# Editing a minibinder against an EthD domain-containing protein

The binder covers a surface of a bacterial EthD domain-containing protein where a helical stretch lies beside several strands. Methionine, phenylalanine, valine and isoleucine side chains form a hydrophobic patch there, bordered by acidic and other polar groups. Structures and binding effects alike come from a computer model, not from measurement.

Target sequence: MIKVIAYYKNVEGKKFDIDYYLKKHLPFVQQICGESLKKISVDRGLFGNEPNSMPVYINVTHLYFENMDSFQSAMVPHFNKIFEDSPNFTDIEPVMQISEIIK

Starting binder, 90 residues: NEALETNLTEEELAAIMEAAVEDFAEGLEPEDREEFKALMKELMDSDEENEELIAKVKKILRKNGMGINLVVFAYRVYLFQKKQVRKRNQ

In silico complex, binder last:
Amino acid sequence: MIKVIAYYKNVEGKKFDIDYYLKKHLPFVQQICGESLKKISVDRGLFGNEPNSMPVYINVTHLYFENMDSFQSAMVPHFNKIFEDSPNFTDIEPVMQISEIIK
Amino acid sequence: NEALETNLTEEELAAIMEAAVEDFAEGLEPEDREEFKALMKELMDSDEENEELIAKVKKILRKNGMGINLVVFAYRVYLFQKKQVRKRNQ
Repeated sequence: MIKVIAYYKNVEGKKFDIDYYLKKHLPFVQQICGESLKKISVDRGLFGNEPNSMPVYINVTHLYFENMDSFQSAMVPHFNKIFEDSPNFTDIEPVMQISEIIK
Repeated sequence: NEALETNLTEEELAAIMEAAVEDFAEGLEPEDREEFKALMKELMDSDEENEELIAKVKKILRKNGMGINLVVFAYRVYLFQKKQVRKRNQ
């Protein structure tokens, strides 16, 4: 199983509308990906590891796919369409990573 | 490793990536679309990441205020999968 991970850095003055994200954006992503998108996990940042620190990431989202083929077929053709919705919930550009789940 | 293996053909991968390229191109100013598609086709035909071509693509994306990381990410997924197909054929 693989994960596609979107990291939204905590940047002073930037926002992340979690209500729109959960109620509109992610359901839209799920509809596009269909059954290929097996699970969505959304993390709200609480704090960093330094005293009095804010979180490093305000949001981290994990999208689970069985394999690279299902991700490639279901999501990659629609990346621009998905990304065009971003201004409706954030002005943060996410950092993206693909990971293999090994445990 | 089964999660990283592919059952797709190079033709199927290319068709999926071409659909993504067309989708990205719709977000560009009309005068930039054909150059963008031509550069992406050159990248797709390459076996390795071509830094000069990637830099040209990034310049177009920056001009258009488009997310540079997402286009490069889609290309890197394509290139990874193309390499998996070729390993399967060895």

The binder's N-terminal loop meets target M1, M68, D69 and E100. Its helix 1 runs along the target from Q72 to K81, and its helix 4 covers the hydrophobic patch, including target M68, F71, F79, M96 and I98. Each candidate is made from and compared with the current lead, which at first is the starting binder. Edits always refer to binder positions.

## 1. A20L/F24D

With A20L/F24D, both in helix 1, the modelled interface deteriorates. Binder A20 rests against target V76, whereas the larger leucine meets F79. The aspartate trades F24's packing on target F79 and N80 for a hydrogen bond to N80, and binder D23 loses its bonds to the target backbone. Lost aromatic cover and a crowded helix are both plausible causes.

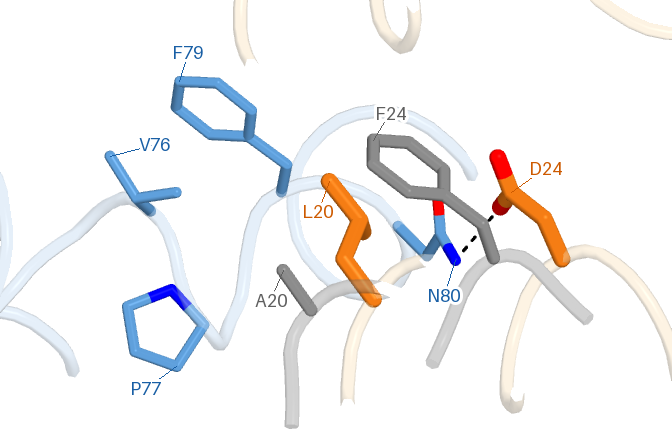
A20L/F24D near target V76, P77, F79 and N80, with old side chains in gray, new ones in orange and target residues in blue. Only one of the repeated predictions is pictured each time, with dashes for its possible hydrogen bonds; the text goes by what most predictions agree on, which may be fewer bonds.

## 2. L8K

The loop edit L8K improves the modelled interface. Leucine only lies against target D69. Lysine keeps that contact and adds a salt bridge to D69 and a hydrogen bond to target S73. Its long chain and charged tip probably suit this acidic edge better than a purely nonpolar group. This candidate becomes the current lead.

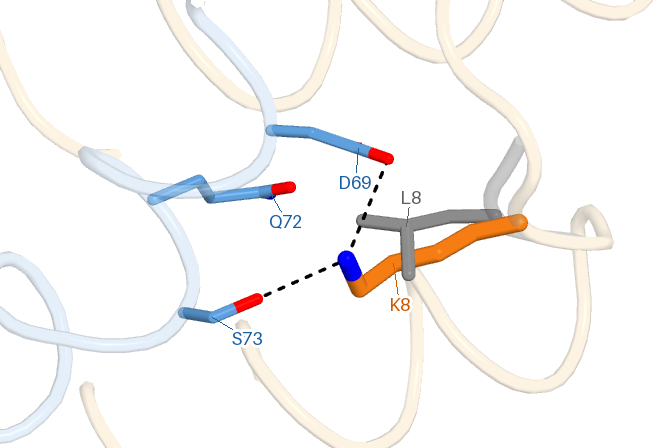
L8K beside target D69, Q72 and S73.

## 3. T6I/F24N

T6I/F24N makes the modelled interface deteriorate sharply. In the loop, isoleucine has no hydroxyl to continue T6's hydrogen bond to target D69. In helix 1, asparagine only grazes target N80, where F24 covers both F79 and N80. Each edit removes an interaction, so either could account for the decline.

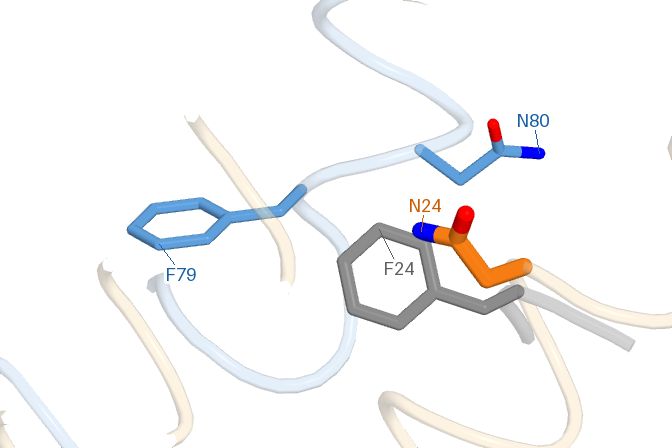
F24N with target F79 and N80.

## 4. T6Y

The modelled interface deteriorates markedly under T6Y alone. Tyrosine leans on target D69 and hydrogen-bonds to Q72, but threonine's bond to D69 is gone. The likely lesson is one of reach: a hydroxyl at the end of a ring cannot stand in for one held close to the backbone.

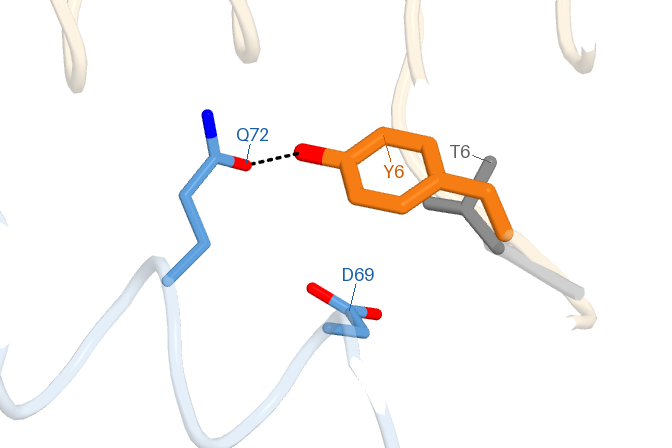
T6Y next to target D69 and Q72.

## 5. F73M

F73M, in helix 4, leaves the modelled interface essentially unchanged. Methionine retains the ring's contacts with target F79, M96 and I98 but misses V4, and binder V77 parts from target F71. A flexible hydrophobic chain seems to fill this site about as well as an aromatic ring. The current lead keeps F73.

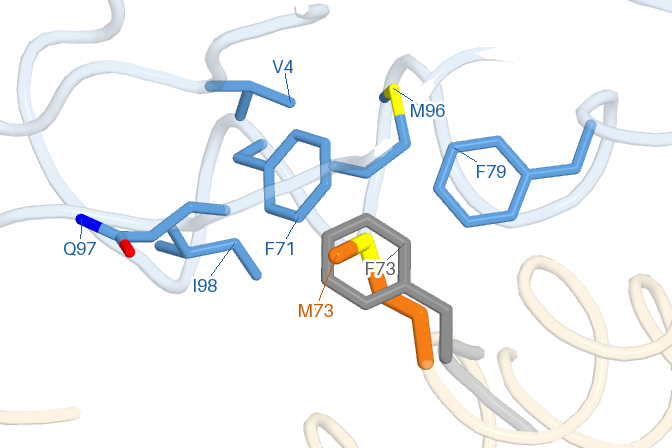
F73M among target V4, F71, F79, M96, Q97 and I98.

## 6. T6N/K8N

The loop pair T6N/K8N brings a large deterioration of the modelled interface. Binder N6 still hydrogen-bonds to target D69. N8, shorter than lysine and uncharged, gives up the salt bridge to D69 and the bond to target S73. The contacts point toward the missing lysine, although the two edits are not tested apart.

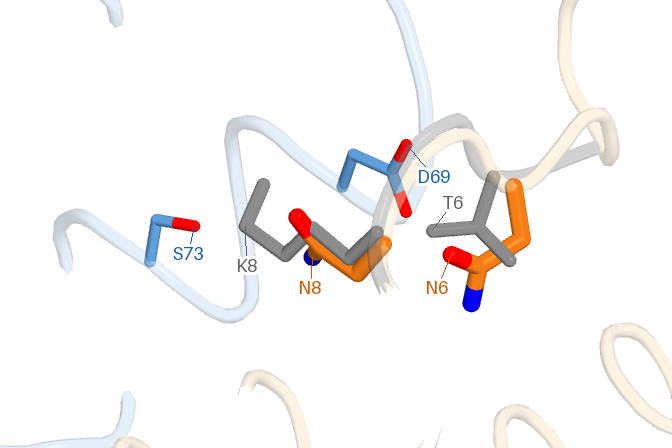
T6N/K8N facing target D69 and S73.

## 7. A3V/L70V

For A3V/L70V, the modelled interface deteriorates. In the loop, V3 preserves alanine's contact with target M1 and its backbone bond to M68, and also reaches N67. In helix 4, V70 touches target F79 as well as leucine's partner, F83. Binder I16 and D23 lose their packing on target S73 and P77, respectively, but this mix of gains and losses offers no clear explanation.

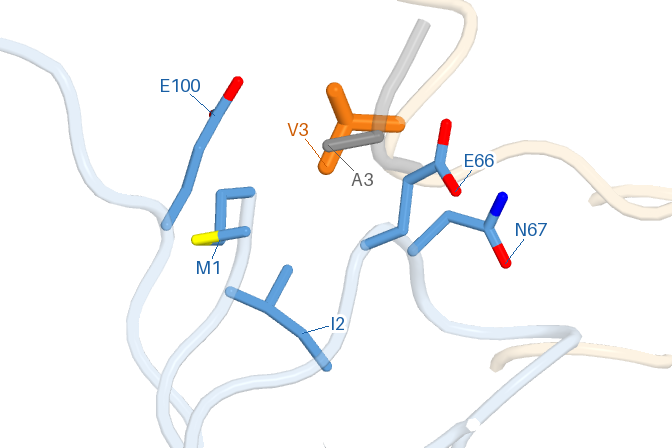
A3V with target M1, I2, E66, N67 and E100.

## 8. L13P

L13P, in helix 1, causes the modelled interface to deteriorate steeply. Leucine only skims target D69 and Q72, and the proline variant gains a backbone hydrogen bond to Q72. However, binder A3 and L4 lose their hold on target M1, M68 and E100. Proline restricts the backbone and lacks an amide hydrogen, so it may distort the helix and displace the preceding loop.

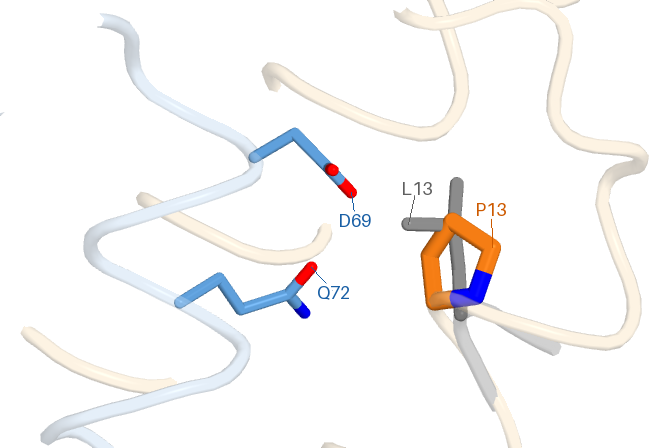
L13P near target D69 and Q72.

## 9. F73I/F80Y

The modelled interface deteriorates when helix 4 carries F73I/F80Y. Isoleucine stays against target F79, M96 and I98 but loses V4, while tyrosine fails to maintain F80's contact with target M68. F73M also loses V4 at no evident cost, so isoleucine's branched shape or the lost M68 contact is a likelier cause.

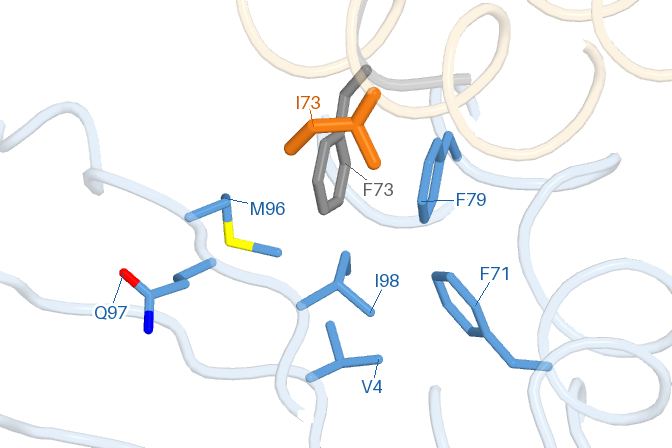
F73I among target V4, F71, F79, M96, Q97 and I98.

## 10. L4I/F73N

Under L4I/F73N, the modelled interface deteriorates severely. In the loop, I4 lies against target E100 just as leucine does. N73 merely brushes target M96, abandoning the ring's packing on V4, F79 and I98. A short polar amide is probably a poor match for this hydrophobic patch, though a contribution from L4I cannot be excluded.

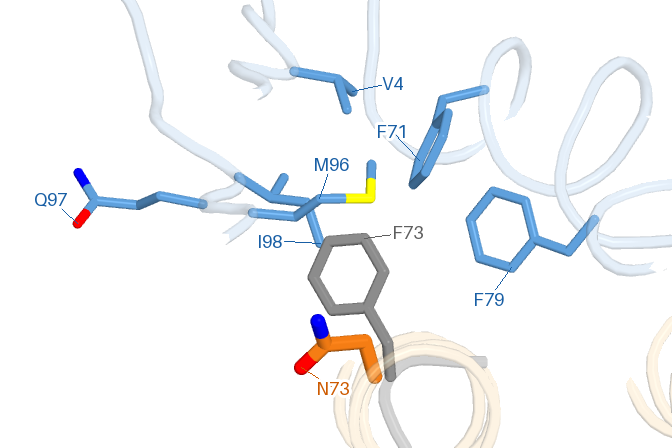
F73N opposite target V4, F71, F79, M96, Q97 and I98.

## 11. E2P/L13V

With E2P/L13V, the modelled interface improves. Before and after, loop position 2 hardly meets target N67, and position 13 in helix 1 hardly meets Q72, so their own contacts do not explain the gain. Elsewhere, binder N1 acquires a hydrogen bond to target E100, and binder Q81 settles against target Q72. Proline may steady the loop or help by removing a negative charge near an acidic surface, but neither edit is isolated. Both pass into the current lead.

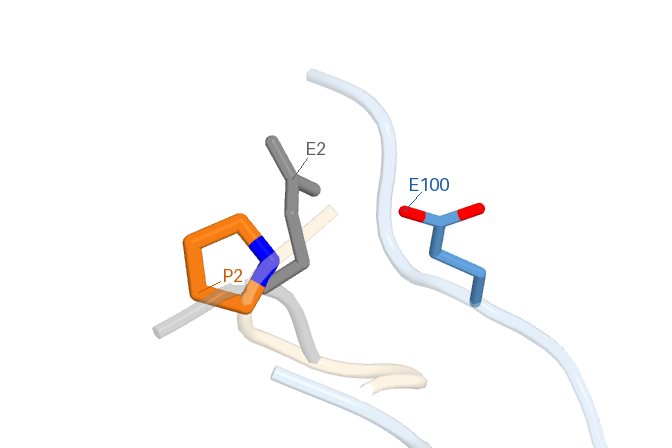
E2P shown with target E100.

## 12. V13M/F80L

A pronounced deterioration of the modelled interface follows V13M/F80L. Neither new side chain holds a consistent target contact, whereas V13 lightly touches target Q72 and F80 covers M68. The binder's N-terminal loop also loses contacts with target M1 and E100. Leucine may be too short to replace the ring, although methionine could be what unsettles the loop.

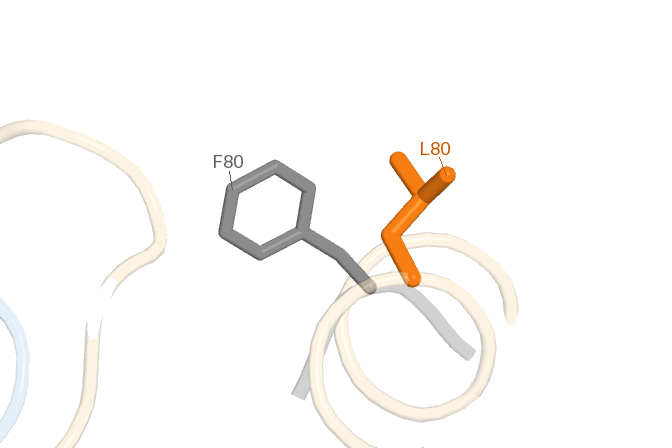
F80L, with the old binder laid onto the new pose and no target residue close enough to draw.

## 13. P2R/L4Y

The loop edits P2R/L4Y make the modelled interface deteriorate. Unlike proline, arginine forms a salt bridge with target E100, and tyrosine retains leucine's packing there. Meanwhile, binder N1 loses its bond to E100, and binder K8 swaps its salt bridge with target D69 for a bond to that residue's backbone. The new charge pair apparently does not repay these losses.

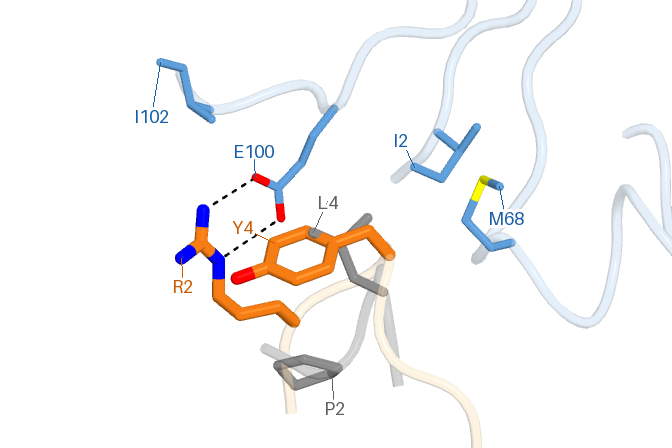
P2R/L4Y near target I2, M68, E100 and I102.

## 14. A20E

On its own, A20E makes the modelled interface deteriorate strongly. Alanine sits against target V76, while glutamate shifts to P77. Along helix 1, binder I16 loses target S73, and binder D23 loses its packing on target P77 and H78. Together with A20L/F24D, this suggests that a small residue at position 20 lets the helix lie close.

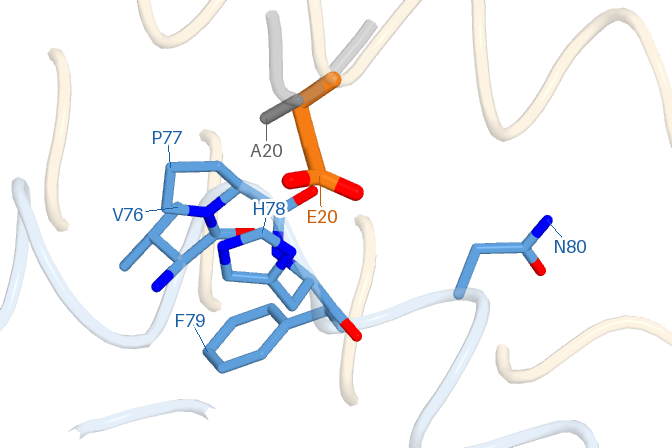
A20E alongside target V76, P77, H78, F79 and N80.

## 15. F73M

F73M, now on a lead that includes E2P/L13V, leaves the modelled interface about level. Methionine exchanges target V4 for Q97 and keeps F79, M96 and I98. Binder N69 gains a hydrogen bond to the backbone of target P94, while binder N7 loses its backbone bond to target D69. Such changes appear to cancel, and the current lead stands.

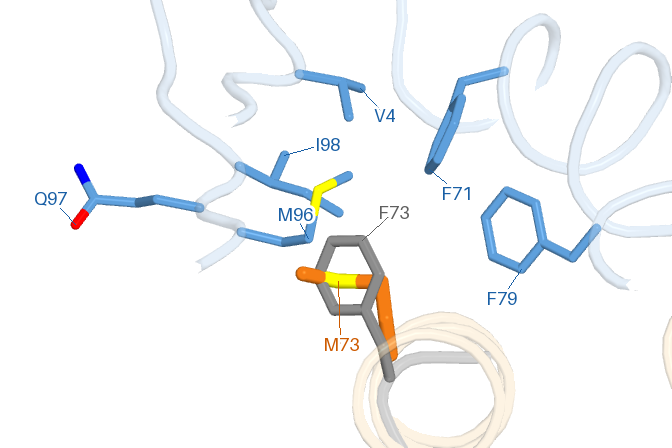
F73M with target V4, F71, F79, M96, Q97 and I98.

## 16. V77L

The modelled interface deteriorates with V77L in helix 4. Leucine adds target M68 to valine's contacts with F71 and Q72. In the loop, however, binder A3 leaves target M1, L4 leaves target E100, and N7 loses its backbone bond to target D69. Because the loop also binds at M68, the extra bulk may nudge it out of place.

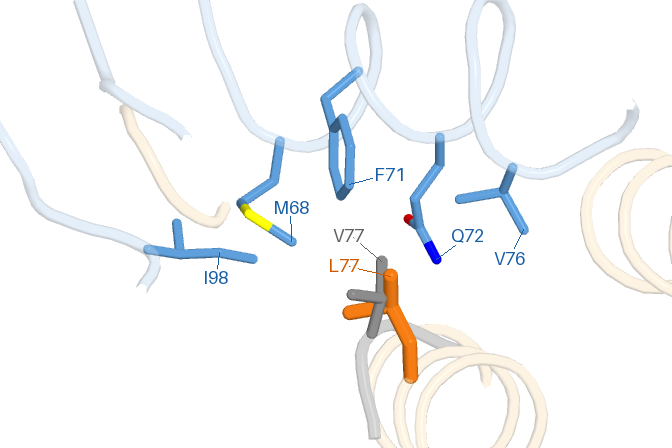
V77L amid target M68, F71, Q72, V76 and I98.

## 17. G67P/F73M

G67P/F73M improves the modelled interface. In the loop before helix 4, glycine scarcely reaches target E93, whereas proline rests on target F83, taking over that contact from binder L70. M73 again meets target F79, M96, Q97 and I98. Since F73M alone is neutral on this same lead, the gain appears to need proline, either by itself or together with methionine. Its ring may both supply nonpolar surface and stiffen the loop. The current lead takes on both edits.

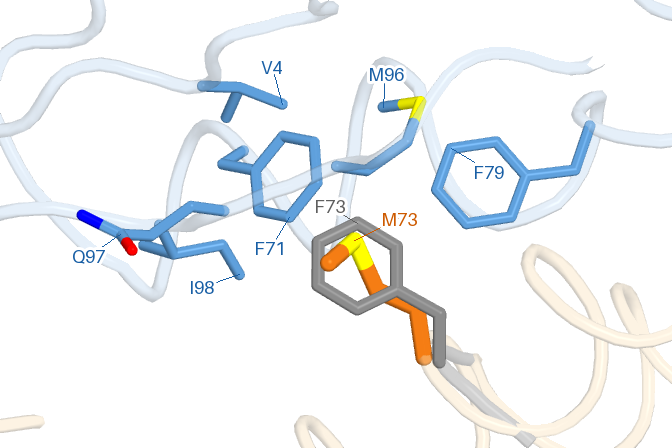
F73M set against target V4, F71, F79, M96, Q97 and I98.

## 18. A3L/I16S

With A3L/I16S, the modelled interface deteriorates heavily. L3 keeps alanine's contacts with target M1 and M68. In helix 1, serine replaces isoleucine's packing across target Q72, S73 and P77 with a hydrogen bond to Q72. Binder L4 also leaves target E100, and binder K8 loses its salt bridge. Thinner helix packing and a bulkier loop could each contribute.

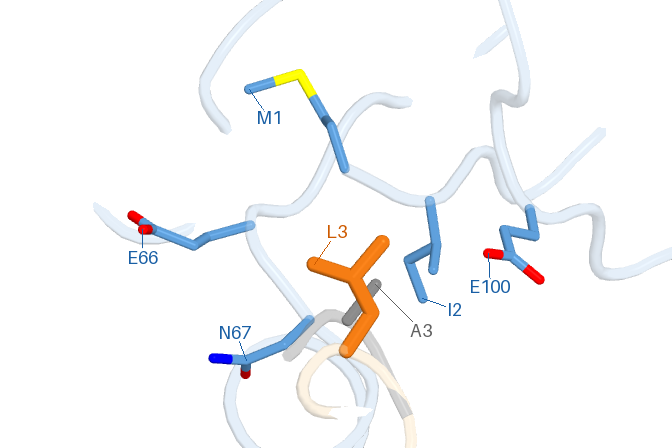
A3L near target M1, I2, E66, N67 and E100.

## 19. A3M/Y78H

A3M/Y78H leads the modelled interface to deteriorate greatly. Binder M3 preserves the contact with target M1 and the backbone bond to M68, and position 78 in helix 4 only grazes target Q72 with either side chain. These local contacts explain little. Binder L4 again leaves target E100, and binder V77 leaves target M68, hinting at a shift in fit that cannot be assigned to one edit.

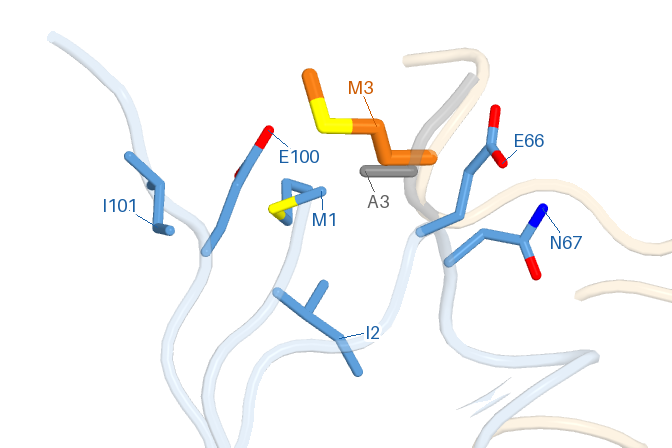
A3M with target M1, I2, E66, N67, E100 and I101.

## The final design and what the target wants

Candidate 17 is the best design overall. It carries E2P/L8K/L13V/G67P/F73M, and its modelled interface is confidently predicted and greatly improved over the start.

Final binder: NPALETNKTEEEVAAIMEAAVEDFAEGLEPEDREEFKALMKELMDSDEENEELIAKVKKILRKNGMPINLVVMAYRVYLFQKKQVRKRNQ

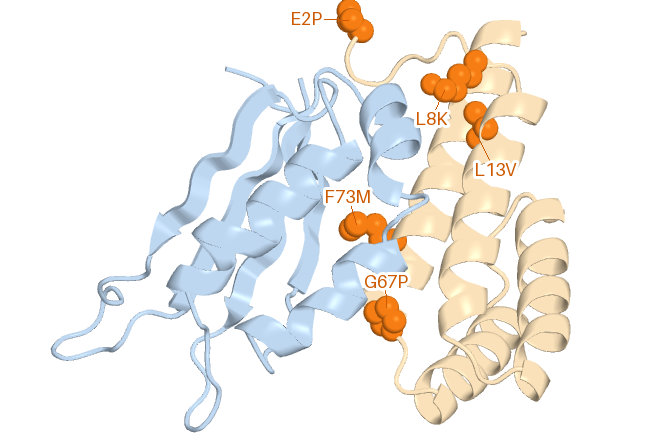
The whole final complex, with the target in pale blue, the binder in pale orange and side chains that differ from the start as orange spheres.

At the target's acidic edge, the predictions favor a short hydrogen-bonding residue at binder position 6 and lysine at 8, both engaging target D69. Alanine at 3 suffices for the backbone bond to target M68, while binder N1 and L4 meet target E100. Every candidate with a larger residue at 3 fares worse, though each carries a second edit.

Along helix 1, they favor a hydrophobic side chain at 16, a small one at 20 against target V76, aspartate at 23 to bond with the target backbone, and phenylalanine at 24 over target F79. Support for positions 16 and 24 comes from paired edits, and for 23 from contacts alone.

Over the hydrophobic patch, they favor proline at binder 67 against target F83, methionine or phenylalanine at 73, compact valine at 77 and probably phenylalanine at 80 against target M68. Binder L70 and A74 add cover on target F79, and binder Q81 bonds to target D69 and Q72.

The predictions argue against polar replacements at 16, 24 and 73, proline at 13, and added bulk at 6, 20 or 77. A new contact at the edited position seldom appears to pay when it comes with a loosened N-terminal loop or helix 1.